User: How can a binder cover a greasy patch while also satisfying the charges and exposed backbone around it? That is the problem posed by this site on the beta subunit of a bacterial branched-chain alpha-keto acid dehydrogenase E1 component.

Target: MADQLHIEPLASPIASVESTLVDAVNLALHHEMARDKRVVLLGEDVGDNGGVFRATVGLKERFGLKRVIDTPLAEALIGGVAVGMATQGLRPIAEFQFQGFVFPAMEHIICHAARMRNRTRGRLSCPIVFRAPFGGGIHAPEHHSESVEALFAHIPGLRVVIPSSPQRAYGLLLSAIRCNDPVMFFEPKRIYRTVKSNVVDNGEALPLDTCYTLRKGRDLT

Starting minibinder: DDDDDEEELERLFVRFFQEGMRRAVREARANGDDDVDVLIDIEYKVYQKLRRIIRRYRRRRRRRRRQ

A model of the two together, with the target as the first chain:
């Protein structure tokens, strides 16, 4: 029954937009925050400034300052605040401005968010999306010993997603936000603005299980 | 040892935020207020209270350089 992913014809052709990766992330965030009031965005300068890469532009204007929260500090604070929100019924999306900013938050990501179901015997989950820019490219030799995604991919209870195109970033981010377990959503900086593809802004999520196929291929090498 | 003080401040902020959220939500639910809008209002108020405390603390640290 669900073998064909339950795909329906497009409801509106006008929802198709030629988009960069940053645009696709922005479209997905707008869509999901309109769909689910529990979704709350937090990070440094994510409000009026729209984030360091402008991925969160317009969200504060549209959804208000209670749902788009500028944090005064980085890394560990963002992670711990997100856990506090998630355990009480919200669905936070935490933005780190740089890939390296995830390290100070690792205690909250690894020890709390990723382990919450096991620690509480299923009573609590941490539906958090951790968004971070992804370094100088997957195939860059000087970054191989610093493969942060490989570190996180070995953590039980945590999913790692690295979209390869704007179209896939839209659907995968929707799935990440709707996922009841924490997701690390790494956004390749090299293609933030250089790759464009048509994105259908119809709220249709891509299966996260499809990510395993993309990760195995790593076609960017 | 300003780096250690900053790390401790961040840990305390997180701890108080998580506890503040848990306590305020528990009280709201005890009063029958379990709507999503109430959750959003609580997280905003708890966060802003703690953010203001952090800003005051940091202003005081900067002024102490005159001593």
């Amino acid at each position: 029954m669900a073998d064909q992913l339950h795909i329906e014809p497009l409801a509106s052709p006008i929802a198709s937009v030629e988009s960069t990766l940053v645009d696709a992330v922005n479209l997905a965030l707008h869509h999901e925050m309109a769909r689910d009031k529990r979704v709350v965005l937090l990070g440094e300068d994510v409000g009026d400034n729209g984030g360091v890469f402008r991925a969160t532009v317009g969200l504060k204007e549209r959804f208000g300052l209670k749902r788009v929260i500028d944090t005064p500090l980085a890394e560990a604070l963002i992670g711990g605040v997100a856990v506090g929100m998630a355990t009480q019924g919200l669905r936070p999306i935490a933005e780190f401005q740089f890939q390296g900013f995830v390290f100070p938050a690792m205690e909250h990501i690894i020890c709390h968010a990723a382990r919450m179901r096991n620690r509480t015997r299923g009573r609590l989950s941490c539906p958090i999306v951790f968004r971070a820019p992804f370094g100088g490219g997957i195939h860059a030799p000087e970054h191989h010993s610093e493969s942060v995604e490989a570190l996180f991919a070995h953590i039980p209870g945590l999913r790692v997603v690295i979209p390869s195109s704007p179209q896939r970033a839209y659907g995968l981010l929707l799935s990440a936000i709707r996922c009841n377990d924490p997701v690390m959503f790494f956004e390749p900086k090299r293609i933030y603005r250089t790759v464009k593809s048509n994105v259908v802004d119809n709220g249709e999520a891509l299966p996260l299980d499809t990510c395993y196929t993309l990760r195995k291929g790593r076609d960017l090498t | 040892d300003d780096d250690d003080d900053e790390e401790e401040l961040e840990r305390l902020f997180v701890r108080f935020f998580q506890e503040g959220m848990r306590r305020a939500v528990r009280e709201a639910r005890a009063n029958g207020d379990d709507d999503v809008d109430v959750l959003i209002d609580i997280e905003y108020k708890v966060y802003q209270k703690l953010r203001r405390i952090i800003r005051r603390y940091r202003r005081r640290r900067r002024r102490r350089r005159r001593q």

Model: Every structure and binding outcome discussed here is computed, not measured. The binder's first helix lies across a largely nonpolar target helix bearing Leu77, Val81 and Met85. Its second reaches target loops carrying Lys37, Arg38, Lys66 and Arg67. Each mutant is compared with the working design, the best so far.

User: What is the expected outcome of Phe13Trp, Val14Asp and Tyr44Trp together?

Model: Binding is likely much impaired. Originally, binder Phe13 and Val14 rest against target Leu77, and binder Tyr44 against target Leu65 and Lys66. The mutant has no reliable placement. Burying aspartate's charge could be costly, as could fitting two tryptophans, but their effects cannot be separated.

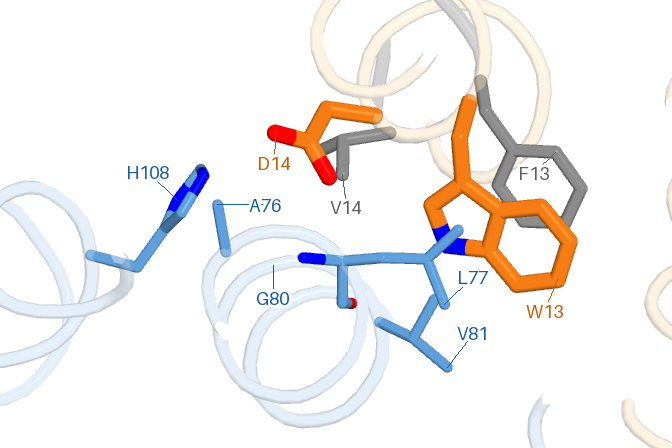
Phe13Trp and Val14Asp overlaid on the earlier pose near target Leu77, Gly80 and Val81, with old side chains gray, new ones orange and target residues blue. Here and below, any dashes link polar atoms that lie close in one sampled model; some don't hold up in repeat predictions, and the text doesn't count them.

User: Is Val14Ala bad news for binding?

Model: Yes, predicted binding suffers greatly. This first-helix valine covers target Leu77 and Gly80, and with alanine no convincing complex emerges. The starting interface may depend on the nonpolar coverage those extra methyl groups provide.

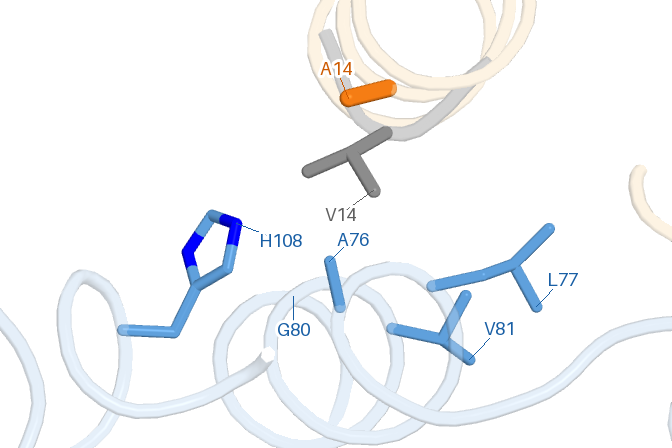
Val14Ala overlaid on the earlier pose near target Leu77 and Gly80.

User: Do Arg29Ser, Ile40Glu and Asp41Glu disrupt association?

Model: Yes, severely, in the prediction. Binder Arg29 originally hydrogen-bonds to the backbone of target Gln88. On the second helix, Ile40 lies against target Lys37, Lys66 and Arg67, while Asp41 forms a salt bridge with that same Lys66. The mutant's position is uncertain. Adding acid near a basic patch is apparently not enough here, perhaps because lysine and arginine also have hydrocarbon stems to cover.

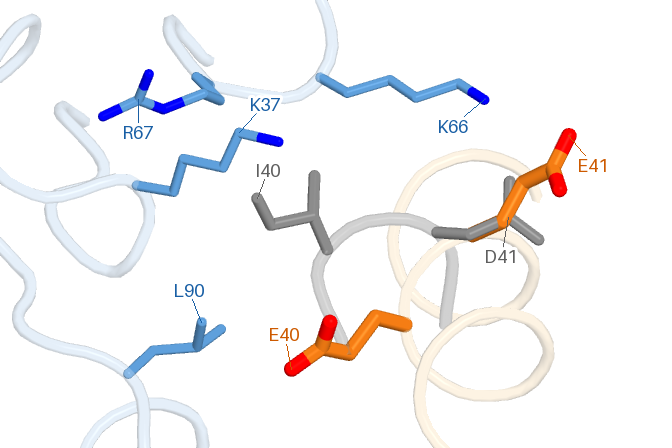
Ile40Glu and Asp41Glu overlaid on the earlier pose near target Lys37, Lys66 and Arg67.

User: How should Met21Thr, Val25Lys and Ile40Tyr fare?

Model: Likely far worse than the working design, with no dependable pose. Binder Met21 and Val25 originally lean on target Gln88. Threonine shortens one, lysine charges the other, and tyrosine puts a broad ring where Ile40 fits among the target's basic loops. Any of these could be responsible.

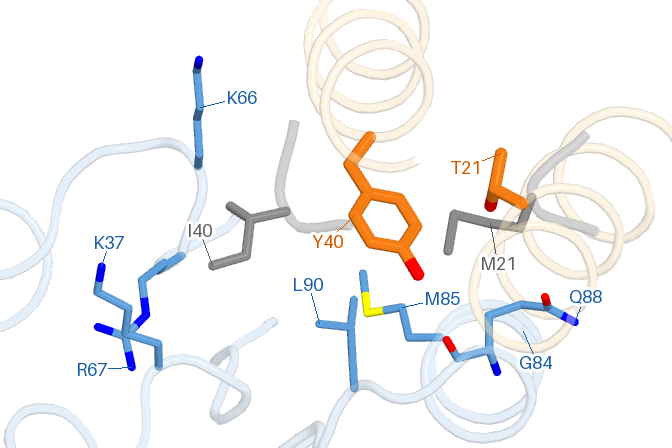
Ile40Tyr and Met21Thr overlaid on the earlier pose near target Lys66, Arg67 and Gln88.

User: Frankly, does Val36Glu hurt?

Model: Yes, modelled binding falls sharply. This second-helix valine nestles against target Lys37 and Arg38. Glutamate looks complementary, yet the mutant cannot be placed with confidence, suggesting that compact nonpolar contact matters more here than opposite charge.

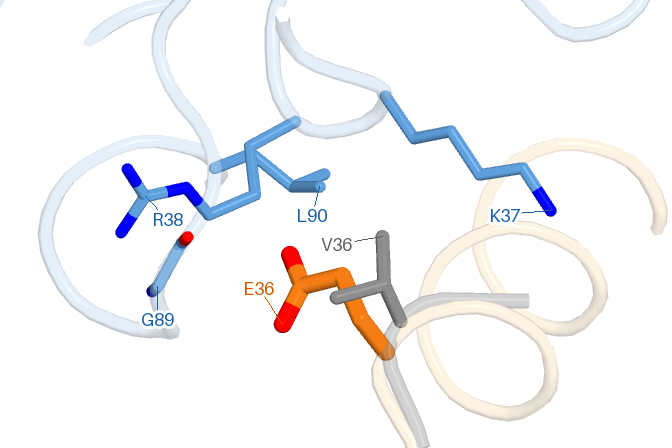
Val36Glu overlaid on the earlier pose near target Lys37 and Arg38.

User: Does Glu10Gln disrupt association?

Model: No, association is predicted to improve, and this mutant becomes the working design. The first-helix glutamate only grazes target Leu73 and Ala76, whereas glutamine settles against target Ala74. Binder Tyr47 meanwhile loses contact with target Thr71. A neutral amide is plausibly easier than a carboxylate to hold beside a nonpolar surface.

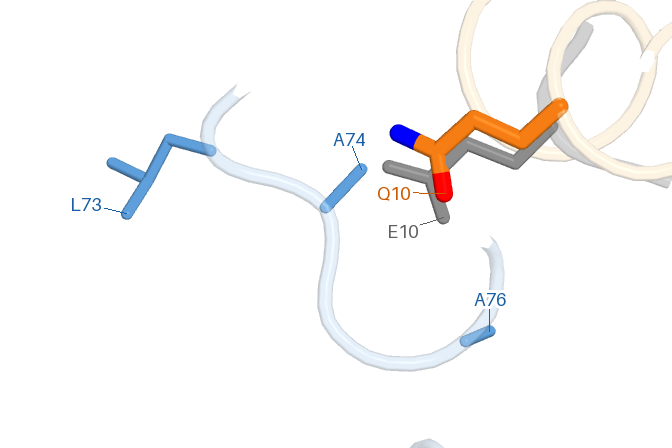
Glu10Gln beside target Leu73, Ala74 and Ala76.

User: What is expected of Arg29Tyr?

Model: Binding is likely much weaker. Arginine's hydrogen bond to the target Gln88 backbone disappears, tyrosine finds no lasting partner, and binder Gln10 loses target Ala74. Arginine's long, flexible donor may reach where a rigid ring cannot.

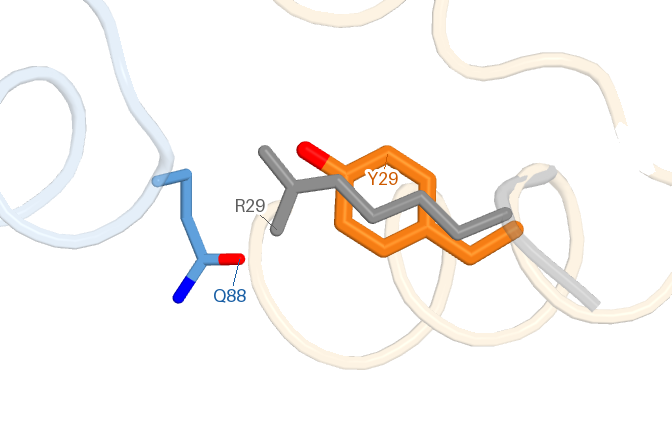
Arg29Tyr beside target Gln88.

User: Are Val14Ile, Phe17Trp and Arg29Leu bad news?

Model: Yes, predicted binding suffers badly, and no trustworthy pose remains. Binder Val14 and Phe17 lie over target Gly80 and Gly84 respectively, where larger side chains might crowd the helix. Leucine also cannot replace Arg29's side-chain hydrogen bond. No single mutation can be blamed.

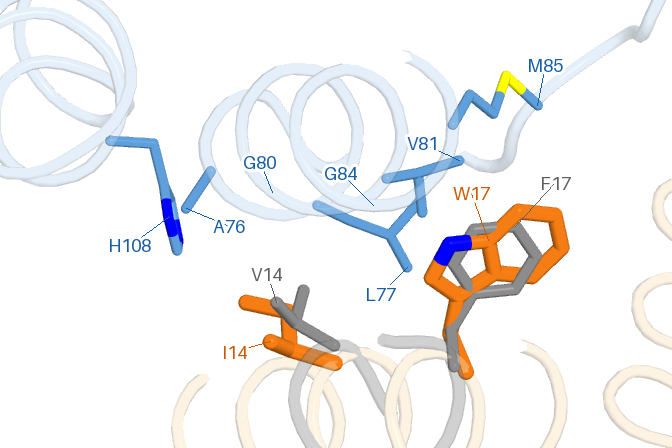
Phe17Trp and Val14Ile overlaid on the earlier pose near target Gly80, Val81 and Gly84.

User: Does Val36Tyr disrupt association?

Model: Yes, heavy disruption is predicted. Valine's fit against target Lys37 and Arg38 gives way to an unresolved arrangement. Since glutamate also fares poorly, this position seems to prefer something small and nonpolar.

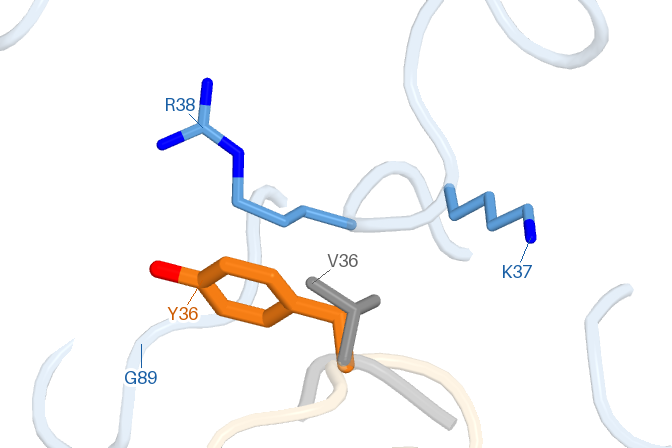
Val36Tyr beside target Lys37, Arg38 and Gly89.

User: What is the outlook for Phe17Arg, Gln18His and Glu43Asp?

Model: Binding is likely greatly impaired. In the working design, Phe17 covers target Val81, Gly84 and Met85, Gln18 hydrogen-bonds to the target Gly80 backbone, and Glu43 touches target Leu90. The mutant has no credible docking. Arginine's charge on that nonpolar patch is one suspect, though the other mutations alter reach and hydrogen bonding.

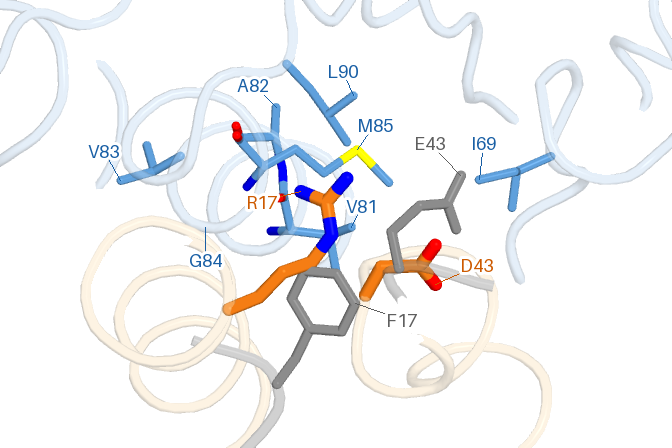
Phe17Arg and Glu43Asp overlaid on the earlier pose near target Val81, Met85 and Leu90.

User: Is Tyr47Leu bad news?

Model: No, good news: predicted binding rises, and the mutation is carried forward. This second-helix tyrosine meets target Ile69 and Val81. Leucine retains only Ile69, and binder Gln10 loses target Ala74, so the contacts do not explain the gain. A smaller side chain without a hydroxyl may simply suit this greasy spot.

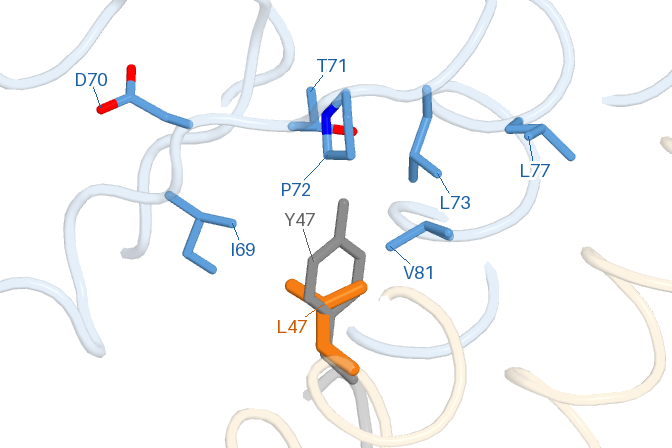
Tyr47Leu beside target Ile69, Thr71 and Val81.

User: Do Phe17Tyr, Glu43Gln and Arg51Lys disrupt association?

Model: No, modelled association is promoted, and all three join the working design. Binder Tyr17 keeps phenylalanine's contacts, while Lys51, like arginine, bonds to the target Asp70 backbone and touches Pro72. Binder Gln43 keeps target Leu90, gives up Met85 and gains a hydrogen bond to the Lys66 backbone. An amide can donate such a bond where a carboxylate cannot, which may help, but its contribution is not isolated.

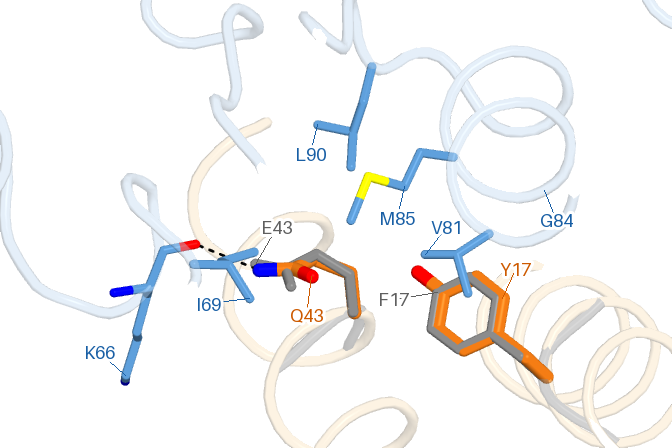
Glu43Gln and Phe17Tyr beside target Lys66, Val81, Met85 and Leu90.

User: What is the expected outcome of Glu7Leu?

Model: Likely comparable to the working design, which stays unchanged. Neither side chain at this first-helix position engages the target consistently, so the added hydrophobicity probably has nothing to cover.

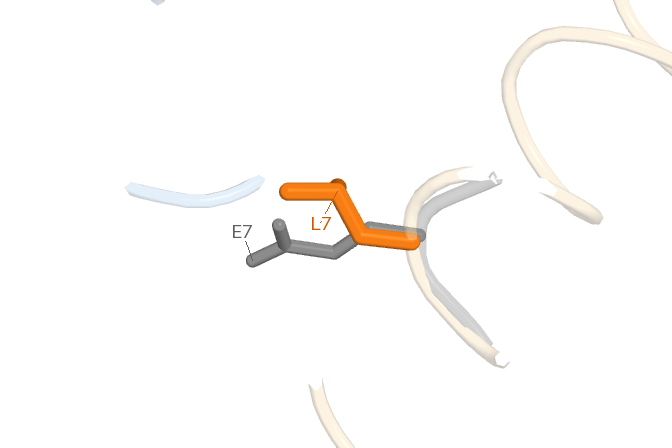
Glu7Leu, with no target residue near enough to draw.

User: Do Asp37Ser, Asp41Gly and Ile54Trp spell trouble?

Model: Yes, computed binding drops steeply. The binder's aspartates lose their salt bridges to target Lys37 and Lys66. Binder Ile54 only brushes target Leu77, while tryptophan rests on target Pro72. Elsewhere, binder Gln10 trades target Leu77 for Ala74, and binder Val14 loses target His108. The new contacts apparently cannot repay the losses, and glycine may also loosen the helix.

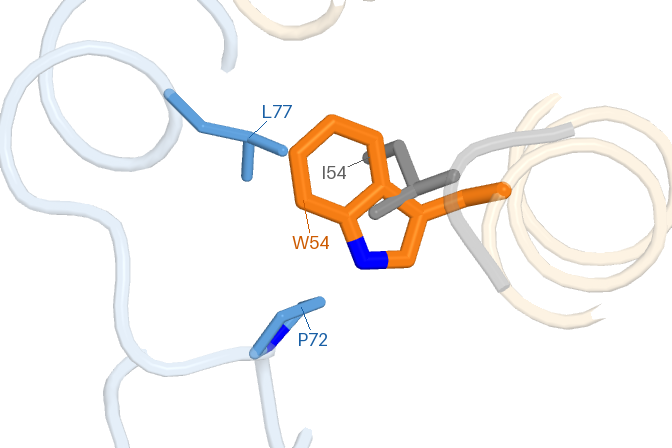
Ile54Trp beside target Pro72 and Leu77.

User: Does Val14Ala disrupt association in the current working design?

Model: No, predicted association is essentially unaffected, and valine stays. Alanine only skims target Leu77, Gly80 and His108, which valine covers, and binder Gln10 loses target Leu77. However, binder Gln18 gains contact with target Gly80 and Gly84, perhaps compensating. This mutation is very damaging in the starting design, so its cost seems to depend on the surrounding interface.

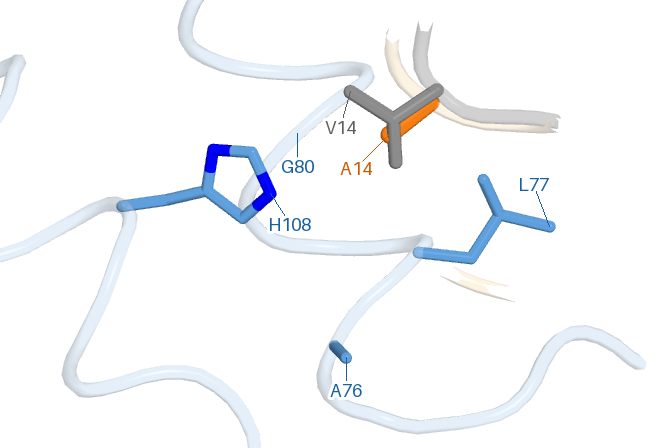
Val14Ala beside target Leu77, Gly80 and His108.

User: Which design comes out best overall?

Model: The one carrying Glu10Gln, Phe17Tyr, Glu43Gln, Tyr47Leu and Arg51Lys. It is predicted to bind far better than the start, with a confidently modelled interface.

Final sequence: DDDDDEEELQRLFVRFYQEGMRRAVREARANGDDDVDVLIDIQYKVLQKLKRIIRRYRRRRRRRRRQ

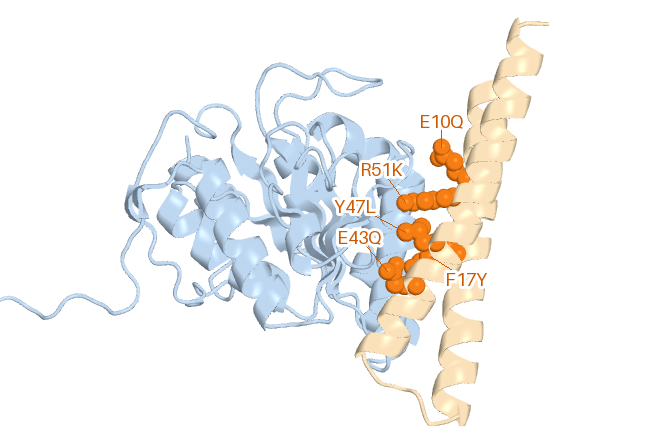
The final complex, with the target pale blue, the binder pale orange and side chains differing from the start as orange spheres.

User: What does this target want from a binder?

Model: The predictions favor nonpolar coverage of the target helix from Leu77 to Met85, supplied by binder Phe13, Val14 and an aromatic ring at 17, with neutral Gln10 alongside. On the second helix, they favor aliphatic Val36 and Ile40 against the target's basic loops, and Leu47 against target Ile69 and Val81.

Around that core, the favored design hydrogen-bonds to target backbone through Gln18, Arg29, Gln43 and Lys51. Its Asp37, Asp41 and Arg11 pair with target Lys37, Lys66 and Glu107 respectively.

The predictions most directly disfavor glutamate or tyrosine at binder position 36 and tyrosine at 29, while shrinking Val14 is risky depending on context. Charging the nonpolar core, crowding it with tryptophan and removing the two aspartates also look unfavorable, though that evidence comes only from combined mutations.